Substitutions in an antibody Fv modelled against ThiS

The starting design is an antibody Fv modelled on the last strand and C-terminal tail of the thiamine biosynthesis protein ThiS from Bacillales.

Target: MGKTIDLNGKSYSVVPEVETVQQLLEHLELGNRILIVEKNKEILQKDSYDAPIMDRDQIEIIHFVGGG

Starting design: VH: QVQLVQSGAEVKKPGSSVKVSCKASGGSLSKLIISWVRQAPGQGLEWMGWILSVLGETNYAQKFQGRVIITADESSNTAYMELNSLKSEDTAVYYCAKGIETIDEELGIVVVQAFDIWGQGTMVTVSS VL: DIVLTQTPLSLPVSLGDQASISCRSSQSLVRSDGSIALHWYLQKPGQSPKLLIYKGSSRFSGVPDRFSGSGSGTDFTLKISRVEAEDLGVYFCSQNLDDVPPTFGAGTKLELK

In silico complex, binder last:
């Protein structure tokens, strides 16, 4: 059964190999970016990126570009 | 609109450390990137590093790596820059600054542009 | 690091003159999204820098329309159509291209003849 999440306000179908927030970021090619990740309106610290992605999770990813 | 107010001027001896504060008002520092930029007398501007306050994530210019520590205190809405092992060439005005954030909410991308808000600057004089 | 070379380093003018300041980058400053990572500041004596132009040509809020920025890739120009006394000071270009340290030009001092 596939997972569908709300990613930045849009429905997103999660591929089976993506099971954690870290894996989602890698799949989106954001692994080297400075990010704020909110999972169900809670800001995740970087050491919590092993958190599982569940069906209907609300995920907001805000990444910063520009210098540094 | 956010305003950045810095701590007062400091006179330091070589080998000591300085810690400059940058307090925000009119908005939260939480999701902002705050940069530190310095200017030696009669010289140009030199970027030292930045912090994303809510995560404590930092990035330092290679020249200052190992000597600079940039921190933030969420409860006081204040960023700090500490420079260790001071030398006479560290005499400068130190600024905190934030960039314009161009936000694509759909993609979740924040492009940090030019520095639109600067603190008033903190003169640090290093002399024996 | 990306080097920004400003010319001239000193620009003497009379009030009412047109002024033109050049900034050349050692690398292209076009981001992957097509936007330009080149900005212009004015610093008056004893003051913090003030933003004038960002993204190559976008005028910051409150900046008079006598200031304009142009350029592409590696070559950028700031123009002042009619210099006023309040425009005197040091002009810096700056870049903040993705994934590199921000850098600044050495400055161009706009001063009266």
């Amino acid at each position: 059964m596939g997972k569908t999440i709300d990613l930045n306000g849009k429905s997103y179908s999660v591929v089976p190999e993506v099971e954690t927030v870290q894996q989602l970021l890698e799949h989106l090619e954001l692994g080297n970016r400075i990010l704020i990740v909110e999972k169900n309106k809670e800001i995740l610290q970087k050491d919590s990126y092993d958190a599982p992605i569940m069906d209907r999770d609300q995920i907001e990813i805000i990444h910063f570009v520009g210098g540094g | 609109q956010v305003q950045l107010v810095q701590s007062g001027a400091e006179v330091k001896k070589p080998g000591s450390s300085v810690k400059v504060s940058c307090k925000a008002s009119g908005g939260s520092l939480s999701k902002l990137i705050i940069s530190w930029v310095r200017q030696a007398p009669g010289q140009g501007l030199e970027w030292m590093g930045w912090i994303l306050s809510v995560l404590g994530e930092t990035n330092y210019a290679q020249k200052f790596q190992g000597r600079v520590i940039i921190t933030a205190d969420e409860s006081s809405n204040t960023a700090y820059m500490e420079l260790n092992s001071l030398k006479s060439e560290d005499t400068a005005v130190y600024y905190c600054a934030k960039g314009i954030e161009t936000i694509d909410e759909e993609l979740g991308i924040v492009v940090v542009q030019a520095f639109d808000i600067w603190g008033q600057g903190t003169m640090v004089t290093v002399s024996s | 690091d990306i080097v920004l070379t400003q010319t001239p380093l000193s620009l003497p003018v009379s009030l009412g003159d047109q002024a033109s300041i050049s900034c050349r980058s050692s690398q292209s400053l076009v981001r992957s999204d097509g936007s330009i990572a080149l900005h212009w500041y004015l610093q008056k004596p004893g003051q913090s820098p003030k933003l004038l132009i960002y993204k190559g040509s976008s005028r910051f809020s409150g900046v008079p329309d006598r200031f304009s920025g142009s350029g592409s890739g590696t070559d950028f120009t700031l123009k002042i159509s009619r210099v006023e006394a309040e425009d005197l000071g040091v002009y810096f270009c700056s870049q903040n291209l993705d994934d590199v340290p921000p850098t600044f030009g050495a400055g161009t001092k706009l001063e009266l003849k």

All structures are computed, and every binding change reflects a prediction of interface quality rather than a measurement. Numbering runs sequentially along each chain, and residues with no heavy-chain or light-chain label belong to the target.

Heavy-chain Ile33, Trp50, Leu52, Val54 and Leu55 cover a hydrophobic patch formed by Ile34, Ile36, Ile43 and Phe64, beside a salt bridge from heavy-chain Lys31 to Glu38. The CDR-H3 loop pairs backbone to backbone with His63 and Val65, while light-chain Asp98 meets the tail. Each design is built on the best so far, called the parent.

Light-chain D99Y replaces an aspartate that grazes Arg33. The variant is predicted to engage the target about as strongly as the parent and is not kept. The tyrosine hydrogen-bonds to Arg33 and His63 and rests on Val65, but heavy-chain Glu106 loses its salt bridge to Lys10, perhaps offsetting this.

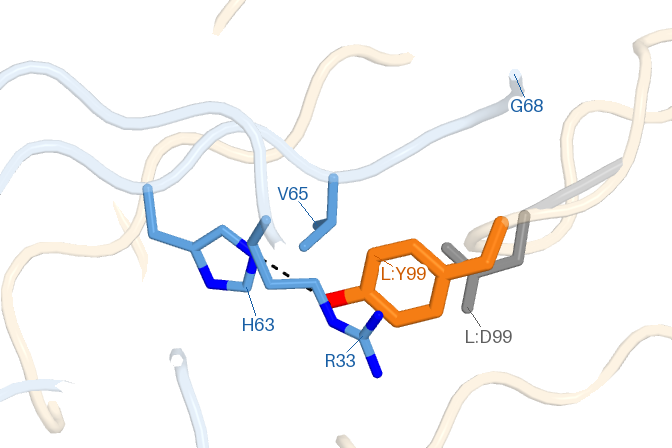
Light-chain D99Y, with the old side chain gray, the new one orange, and target Arg33, His63, Val65 and Gly68 blue. In every panel, a dashed line is a polar contact in that particular model; a bond that most other predictions lack is treated as absent in the text.

Heavy-chain V54P, E57I, I109R and V112Y alter residues touching Ile36 and Ile43, Lys46, His63, and Val65, respectively. With these in place, predicted binding stays about level, and the parent stands. The tyrosine lies along Val65 to Gly67, possibly compensating for a lost Lys46 salt bridge and looser His63 contact.

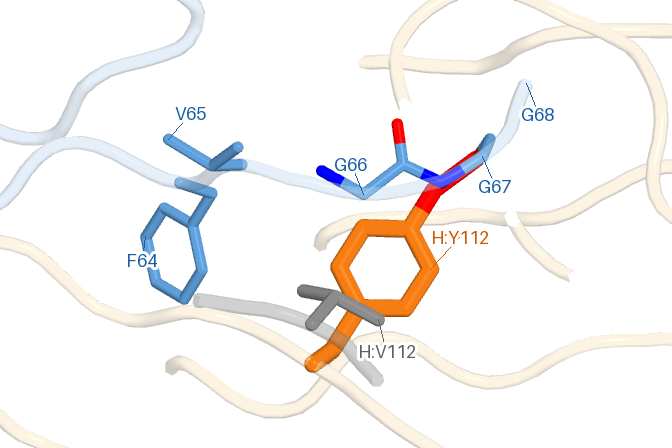
Heavy-chain V112Y beside target Phe64 to Gly68.

Heavy-chain L52Y, E105Q and L107H come with light-chain N96H. Heavy-chain Leu52 sits against Ile36 and Phe64, the glutamate has no steady partner, the other leucine's backbone bonds to Asn8, and the asparagine grazes Gly66. In the modelled complex, this variant binds less favorably than the parent. Its placement is too uncertain to assign contacts or a cause.

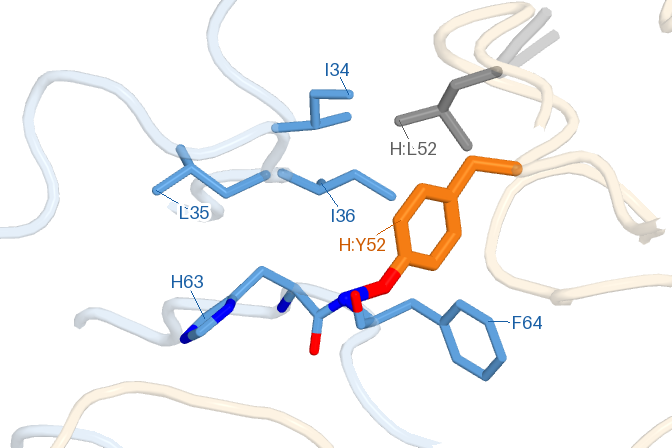
Heavy-chain L52Y near target Ile34, Ile36 and Phe64.

Heavy-chain L52F and V54T change residues on the Ile36 patch, while heavy-chain G108W and I109P change those meeting His63. Put simply, the set is expected to make the binder stick less tightly. No reliable pose emerges; added bulk or a proline-constrained loop could be responsible.

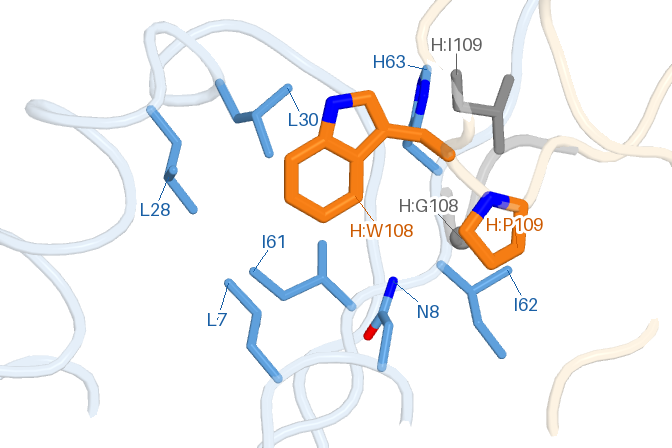
Heavy-chain G108W and I109P near target Asn8, Ile61 and His63.

Light-chain L97F changes a leucine with no lasting target contact. The predicted affinity roughly equals that of the parent, which is retained. The phenylalanine also stays off the target, which probably explains the indifference.

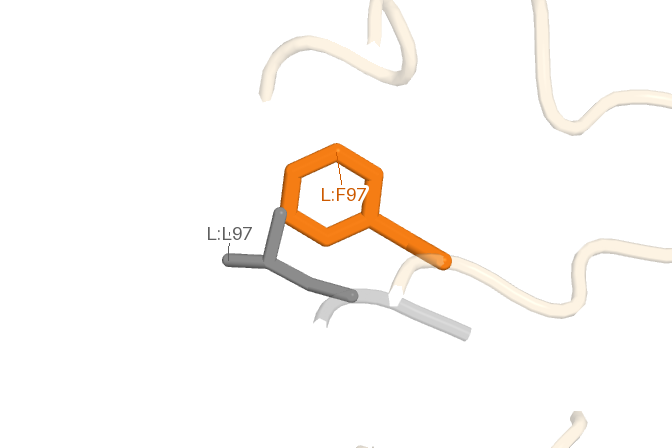
Light-chain L97F, with no target residue near enough to draw.

Heavy-chain I109L reshapes a side chain resting on His63. The variant is computed to engage the target about as strongly as the parent and is set aside. Leucine keeps that contact and adds Val65, apparently serving much as isoleucine does.

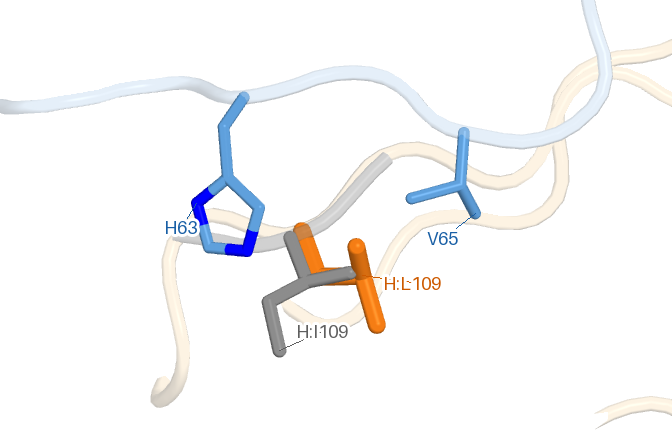
Heavy-chain I109L with target His63 and Val65.

Heavy-chain E106R, L107W, G108T and I109R rewrite the stretch touching Lys10, Asn8 and His63. With these in place, modelled binding holds about level, leaving the parent unchanged. The tryptophan lies against Leu7, Lys10 and Tyr12, heavy-chain Arg109 bridges to Glu60, and the backbone pairing rearranges. Repulsion between heavy-chain Arg106 and target Arg33 may cancel any benefit.

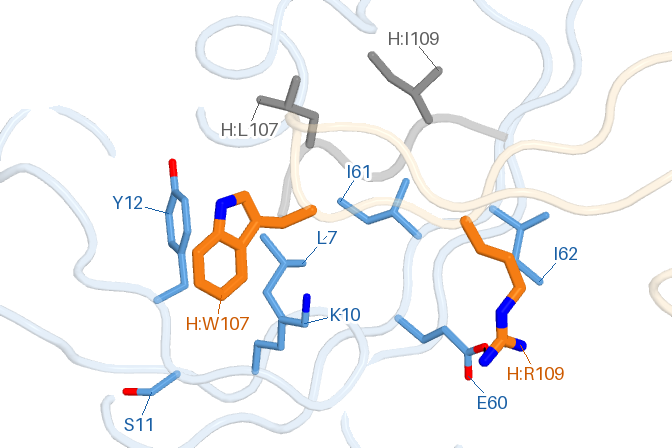
Heavy-chain L107W and I109R near target Lys10, Tyr12 and Glu60, with the old binder laid onto the new pose.

Heavy-chain V110K replaces a valine that contacts Phe64 and pairs with the backbone of His63 and Val65. In the modelled complex, the variant is predicted to bind more favorably than the parent, and it takes the parent's place. The lysine lies against His63 and Val65, and heavy-chain Ile109 now contacts Ile62 and pairs with His63, although the Lys10 salt bridge is lost. As the lysine forms no salt bridge, the gain may come from its long chain and the realigned loop.

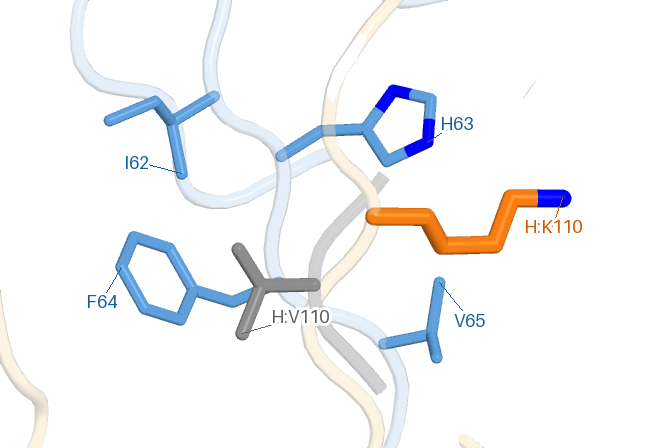
Heavy-chain V110K beside target Ile62 to Val65.

Heavy-chain L52Y, now alone, replaces the leucine against Ile36 and Phe64. Put simply, it is predicted to make the binder stick far less tightly. The variant cannot be placed with confidence, suggesting that a large, polar-tipped ring fits poorly where leucine meets the hydrophobic patch.

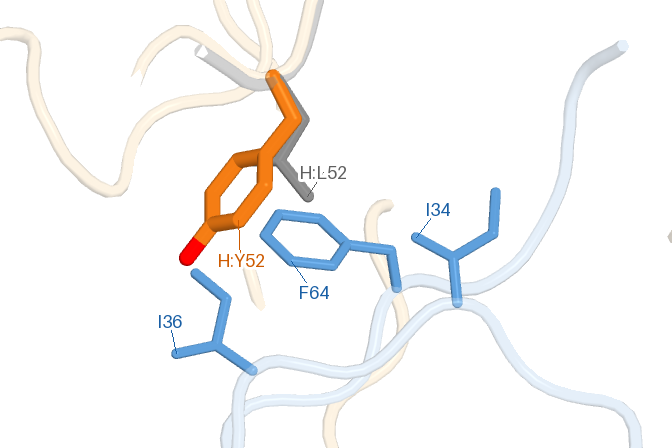
Heavy-chain L52Y laid onto the earlier pose, with target Ile34, Ile36 and Phe64.

Heavy-chain K110T and D116A join light-chain V100A and P102I. The lysine touches His63 and Val65, the aspartate nothing steadily, the valine Gly68 and the proline Gly67. The computed affinity trails that of the parent. Those contacts persist and the threonine hydrogen-bonds to His63, so only a lost bond from heavy-chain Gln113 to Gly66 hints at a cause.

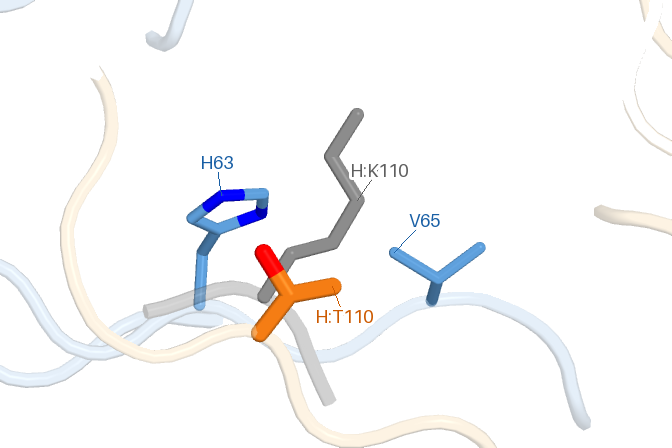
Heavy-chain K110T with target His63 and Val65.

Heavy-chain L55T, E105D, L107P and Q113W alter, in order, a contact with Ile36, a glancing one with Lys10, contacts with Asn8, Leu28 and His63, and hydrogen bonds to Val65 through Gly67. The variant is predicted to engage the target less strongly than the parent. The proline finds Leu7 and Tyr12, and salt bridges form to Glu60, but the tryptophan only brushes Val65. Lost hydrogen bonds to Asn8, His63 and the tail probably outweigh the additions.

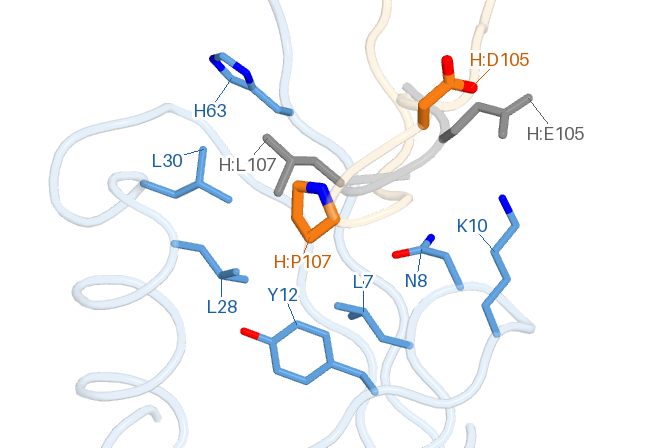
Heavy-chain L107P and E105D near target Leu7, Lys10, Tyr12 and Leu28.

Heavy-chain L107I and I109F change residues bonded to Asn8 and His63, and light-chain N96S and V100L change those bonded to Gly67 and Gly68. With these in place, predicted binding falls. The isoleucine moves to Leu30, the phenylalanine keeps the His63 bond but loses Ile62, and both light-chain positions lose their backbone bonds. A looser tail plausibly contributes.

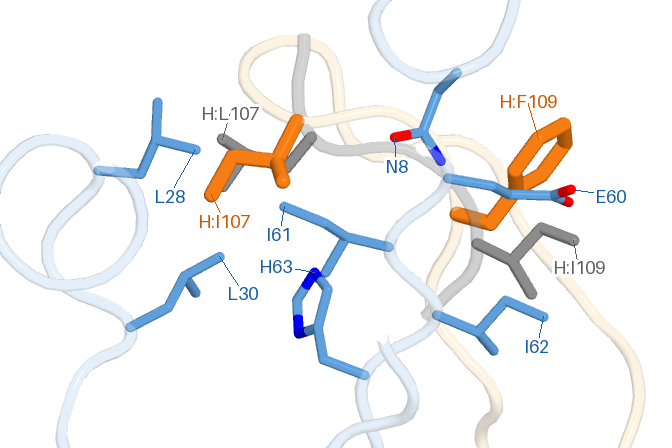
Heavy-chain L107I and I109F near target Leu30, Ile62 and His63.

Heavy-chain I33Y and G108A accompany light-chain D99E and P101Q. The isoleucine rests on Phe64, the glycine skims Asn8 and Ile61, and the light-chain pair skim Gly68. In the modelled complex, the variant binds less favorably than the parent. The tyrosine adds a bond to Gly66 and the alanine meets Ile61, but CDR-H2 loses contacts with Ile36, Ile43 and Gln45, perhaps displaced by the larger ring.

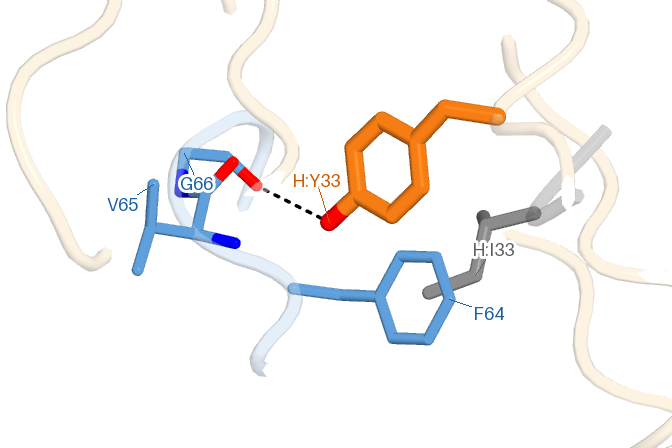
Heavy-chain I33Y with target Phe64, Val65 and Gly66.

Heavy-chain L52A, E106L and K110R come with light-chain R31M. The leucine touches Ile36 and Phe64, the glutamate grazes Leu7 and Asn8, and both basic residues contact Val65. Put simply, the binder is expected to stick less tightly. No dependable pose results, though shrinking the leucine could leave the patch poorly covered.

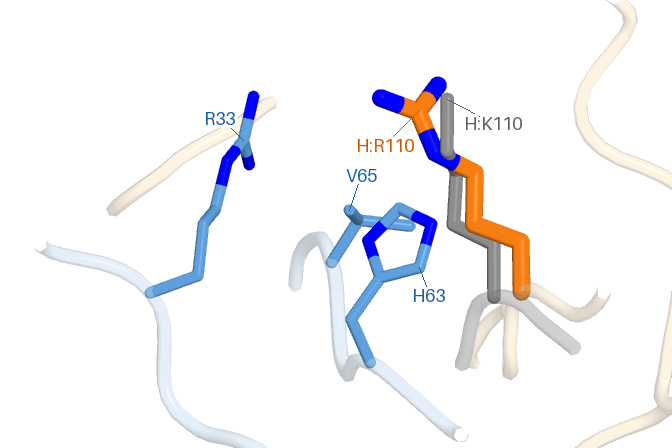
Heavy-chain K110R near target Arg33, His63 and Val65.

Heavy-chain Q113G and light-chain N96S replace residues hydrogen-bonded to the tail, while light-chain L97Y and P101A replace ones that just reach it. The predicted affinity trails the parent's. The glycine and serine keep only marginal contact, and neighboring bonds to Gly68 disappear, again pointing to a loosened tail.

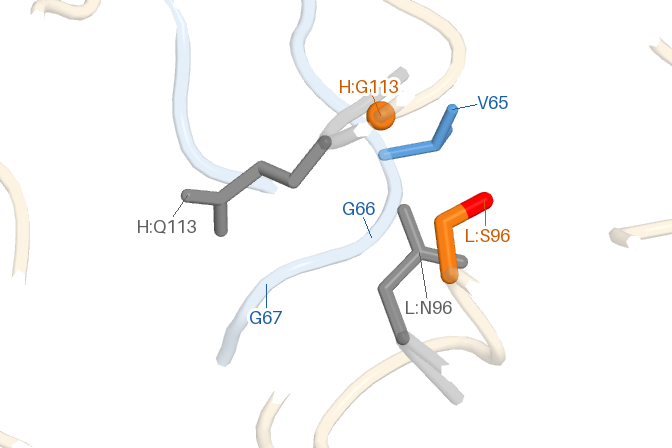
Light-chain N96S and heavy-chain Q113G beside target Val65 to Gly67.

Heavy-chain L52A, L107Y and G108N join light-chain P101L. The first leucine touches Ile36 and Phe64 and the second Asn8, Leu28 and His63; the glycine and proline make only faint contact. The variant is computed to engage the target less strongly than the parent. The pose shifts, with the asparagine reaching Leu7, Asn8 and Lys10, but lost packing against Ile36 and Ile62 may cost more.

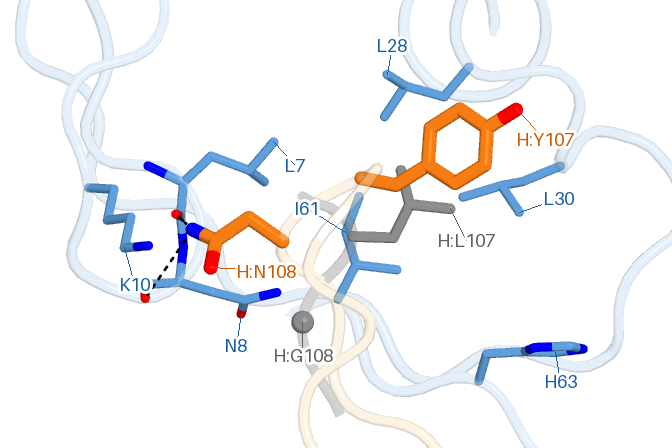
Heavy-chain L107Y and G108N near target Leu7, Asn8, Lys10 and Leu28.

Heavy-chain L52M is combined with light-chain D33E, N96R and D99I. The leucine contacts Ile36 and Phe64, the asparagine holds Gly66 and Gly67, and the aspartates make little or no contact. With these in place, predicted binding falls sharply. The pose is unresolved, but disturbing both the patch and the tail site is a plausible cause.

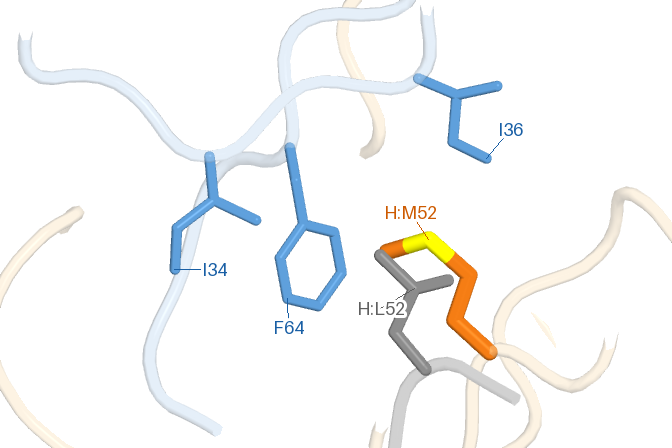
Heavy-chain L52M with target Ile34, Ile36 and Phe64.

Heavy-chain I33L and V111T join light-chain V100Y and P102Y. Both heavy-chain residues touch Phe64, the valine also pairing with His63 and Val65, while the light-chain residues meet Gly68 and Gly67. In simulations of the complex, the variant is predicted to bind far more favorably than the parent, which it replaces. The pose shifts: light-chain Tyr102 bonds to the Val65 backbone and lies over Gly66 and Gly67, and light-chain Tyr100 pairs with the backbone of Gly67 and Gly68. The leucine keeps Phe64, while the threonine nearly leaves the target. A better-held tail may explain the gain, though no substitution is tested alone.

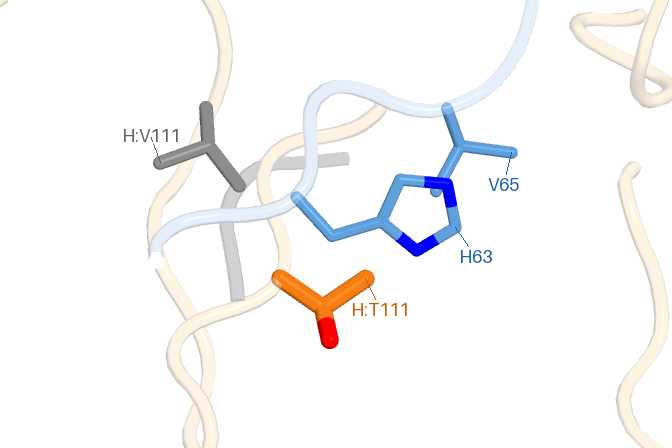
Heavy-chain V111T near target His63 and Val65, with the old binder laid onto the new pose.

This design is the best overall, with a confidently modelled interface and predicted binding far above that of the start. It carries heavy-chain I33L, V110K and V111T and light-chain V100Y and P102Y.

Final design: VH: QVQLVQSGAEVKKPGSSVKVSCKASGGSLSKLLISWVRQAPGQGLEWMGWILSVLGETNYAQKFQGRVIITADESSNTAYMELNSLKSEDTAVYYCAKGIETIDEELGIKTVQAFDIWGQGTMVTVSS VL: DIVLTQTPLSLPVSLGDQASISCRSSQSLVRSDGSIALHWYLQKPGQSPKLLIYKGSSRFSGVPDRFSGSGSGTDFTLKISRVEAEDLGVYFCSQNLDDYPYTFGAGTKLELK

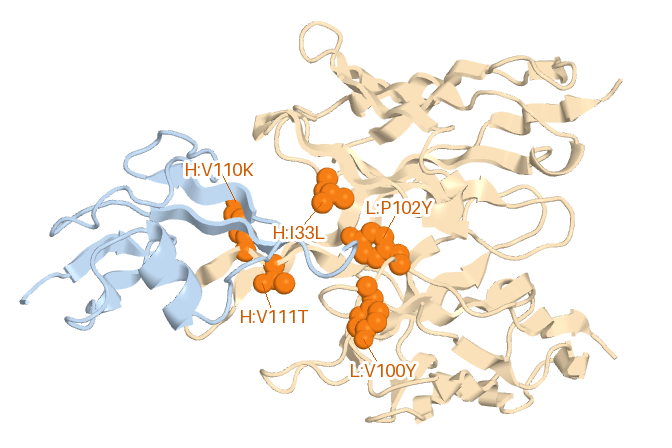
The final complex, with the target pale blue, the binder pale orange and side chains that differ from the start as orange spheres.

The predictions favor a binder that covers the hydrophobic patch, pairs with the last strand and holds the tail. On Ile36 and Phe64 they favor medium aliphatic side chains at heavy-chain 33, 52 and 54, especially leucine at 52, flanked by heavy-chain Trp50 on Ile34 and heavy-chain Lys31 opposite Glu38. Along Ile61 to Val65 they favor backbone pairing through heavy-chain Lys110 and Val112. At the tail, where glycines leave the backbone exposed, the favored combination has light-chain tyrosines at 100 and 102, retains heavy-chain Gln113 and light-chain Asn96 against Val65, and sets light-chain Asp98 and Asp99 against nearby Arg33. The predictions argue against tyrosine at heavy-chain 52, probably against other changes there, and against trading hydrogen bonds to the tail for extra contacts at the CDR-H3 tip.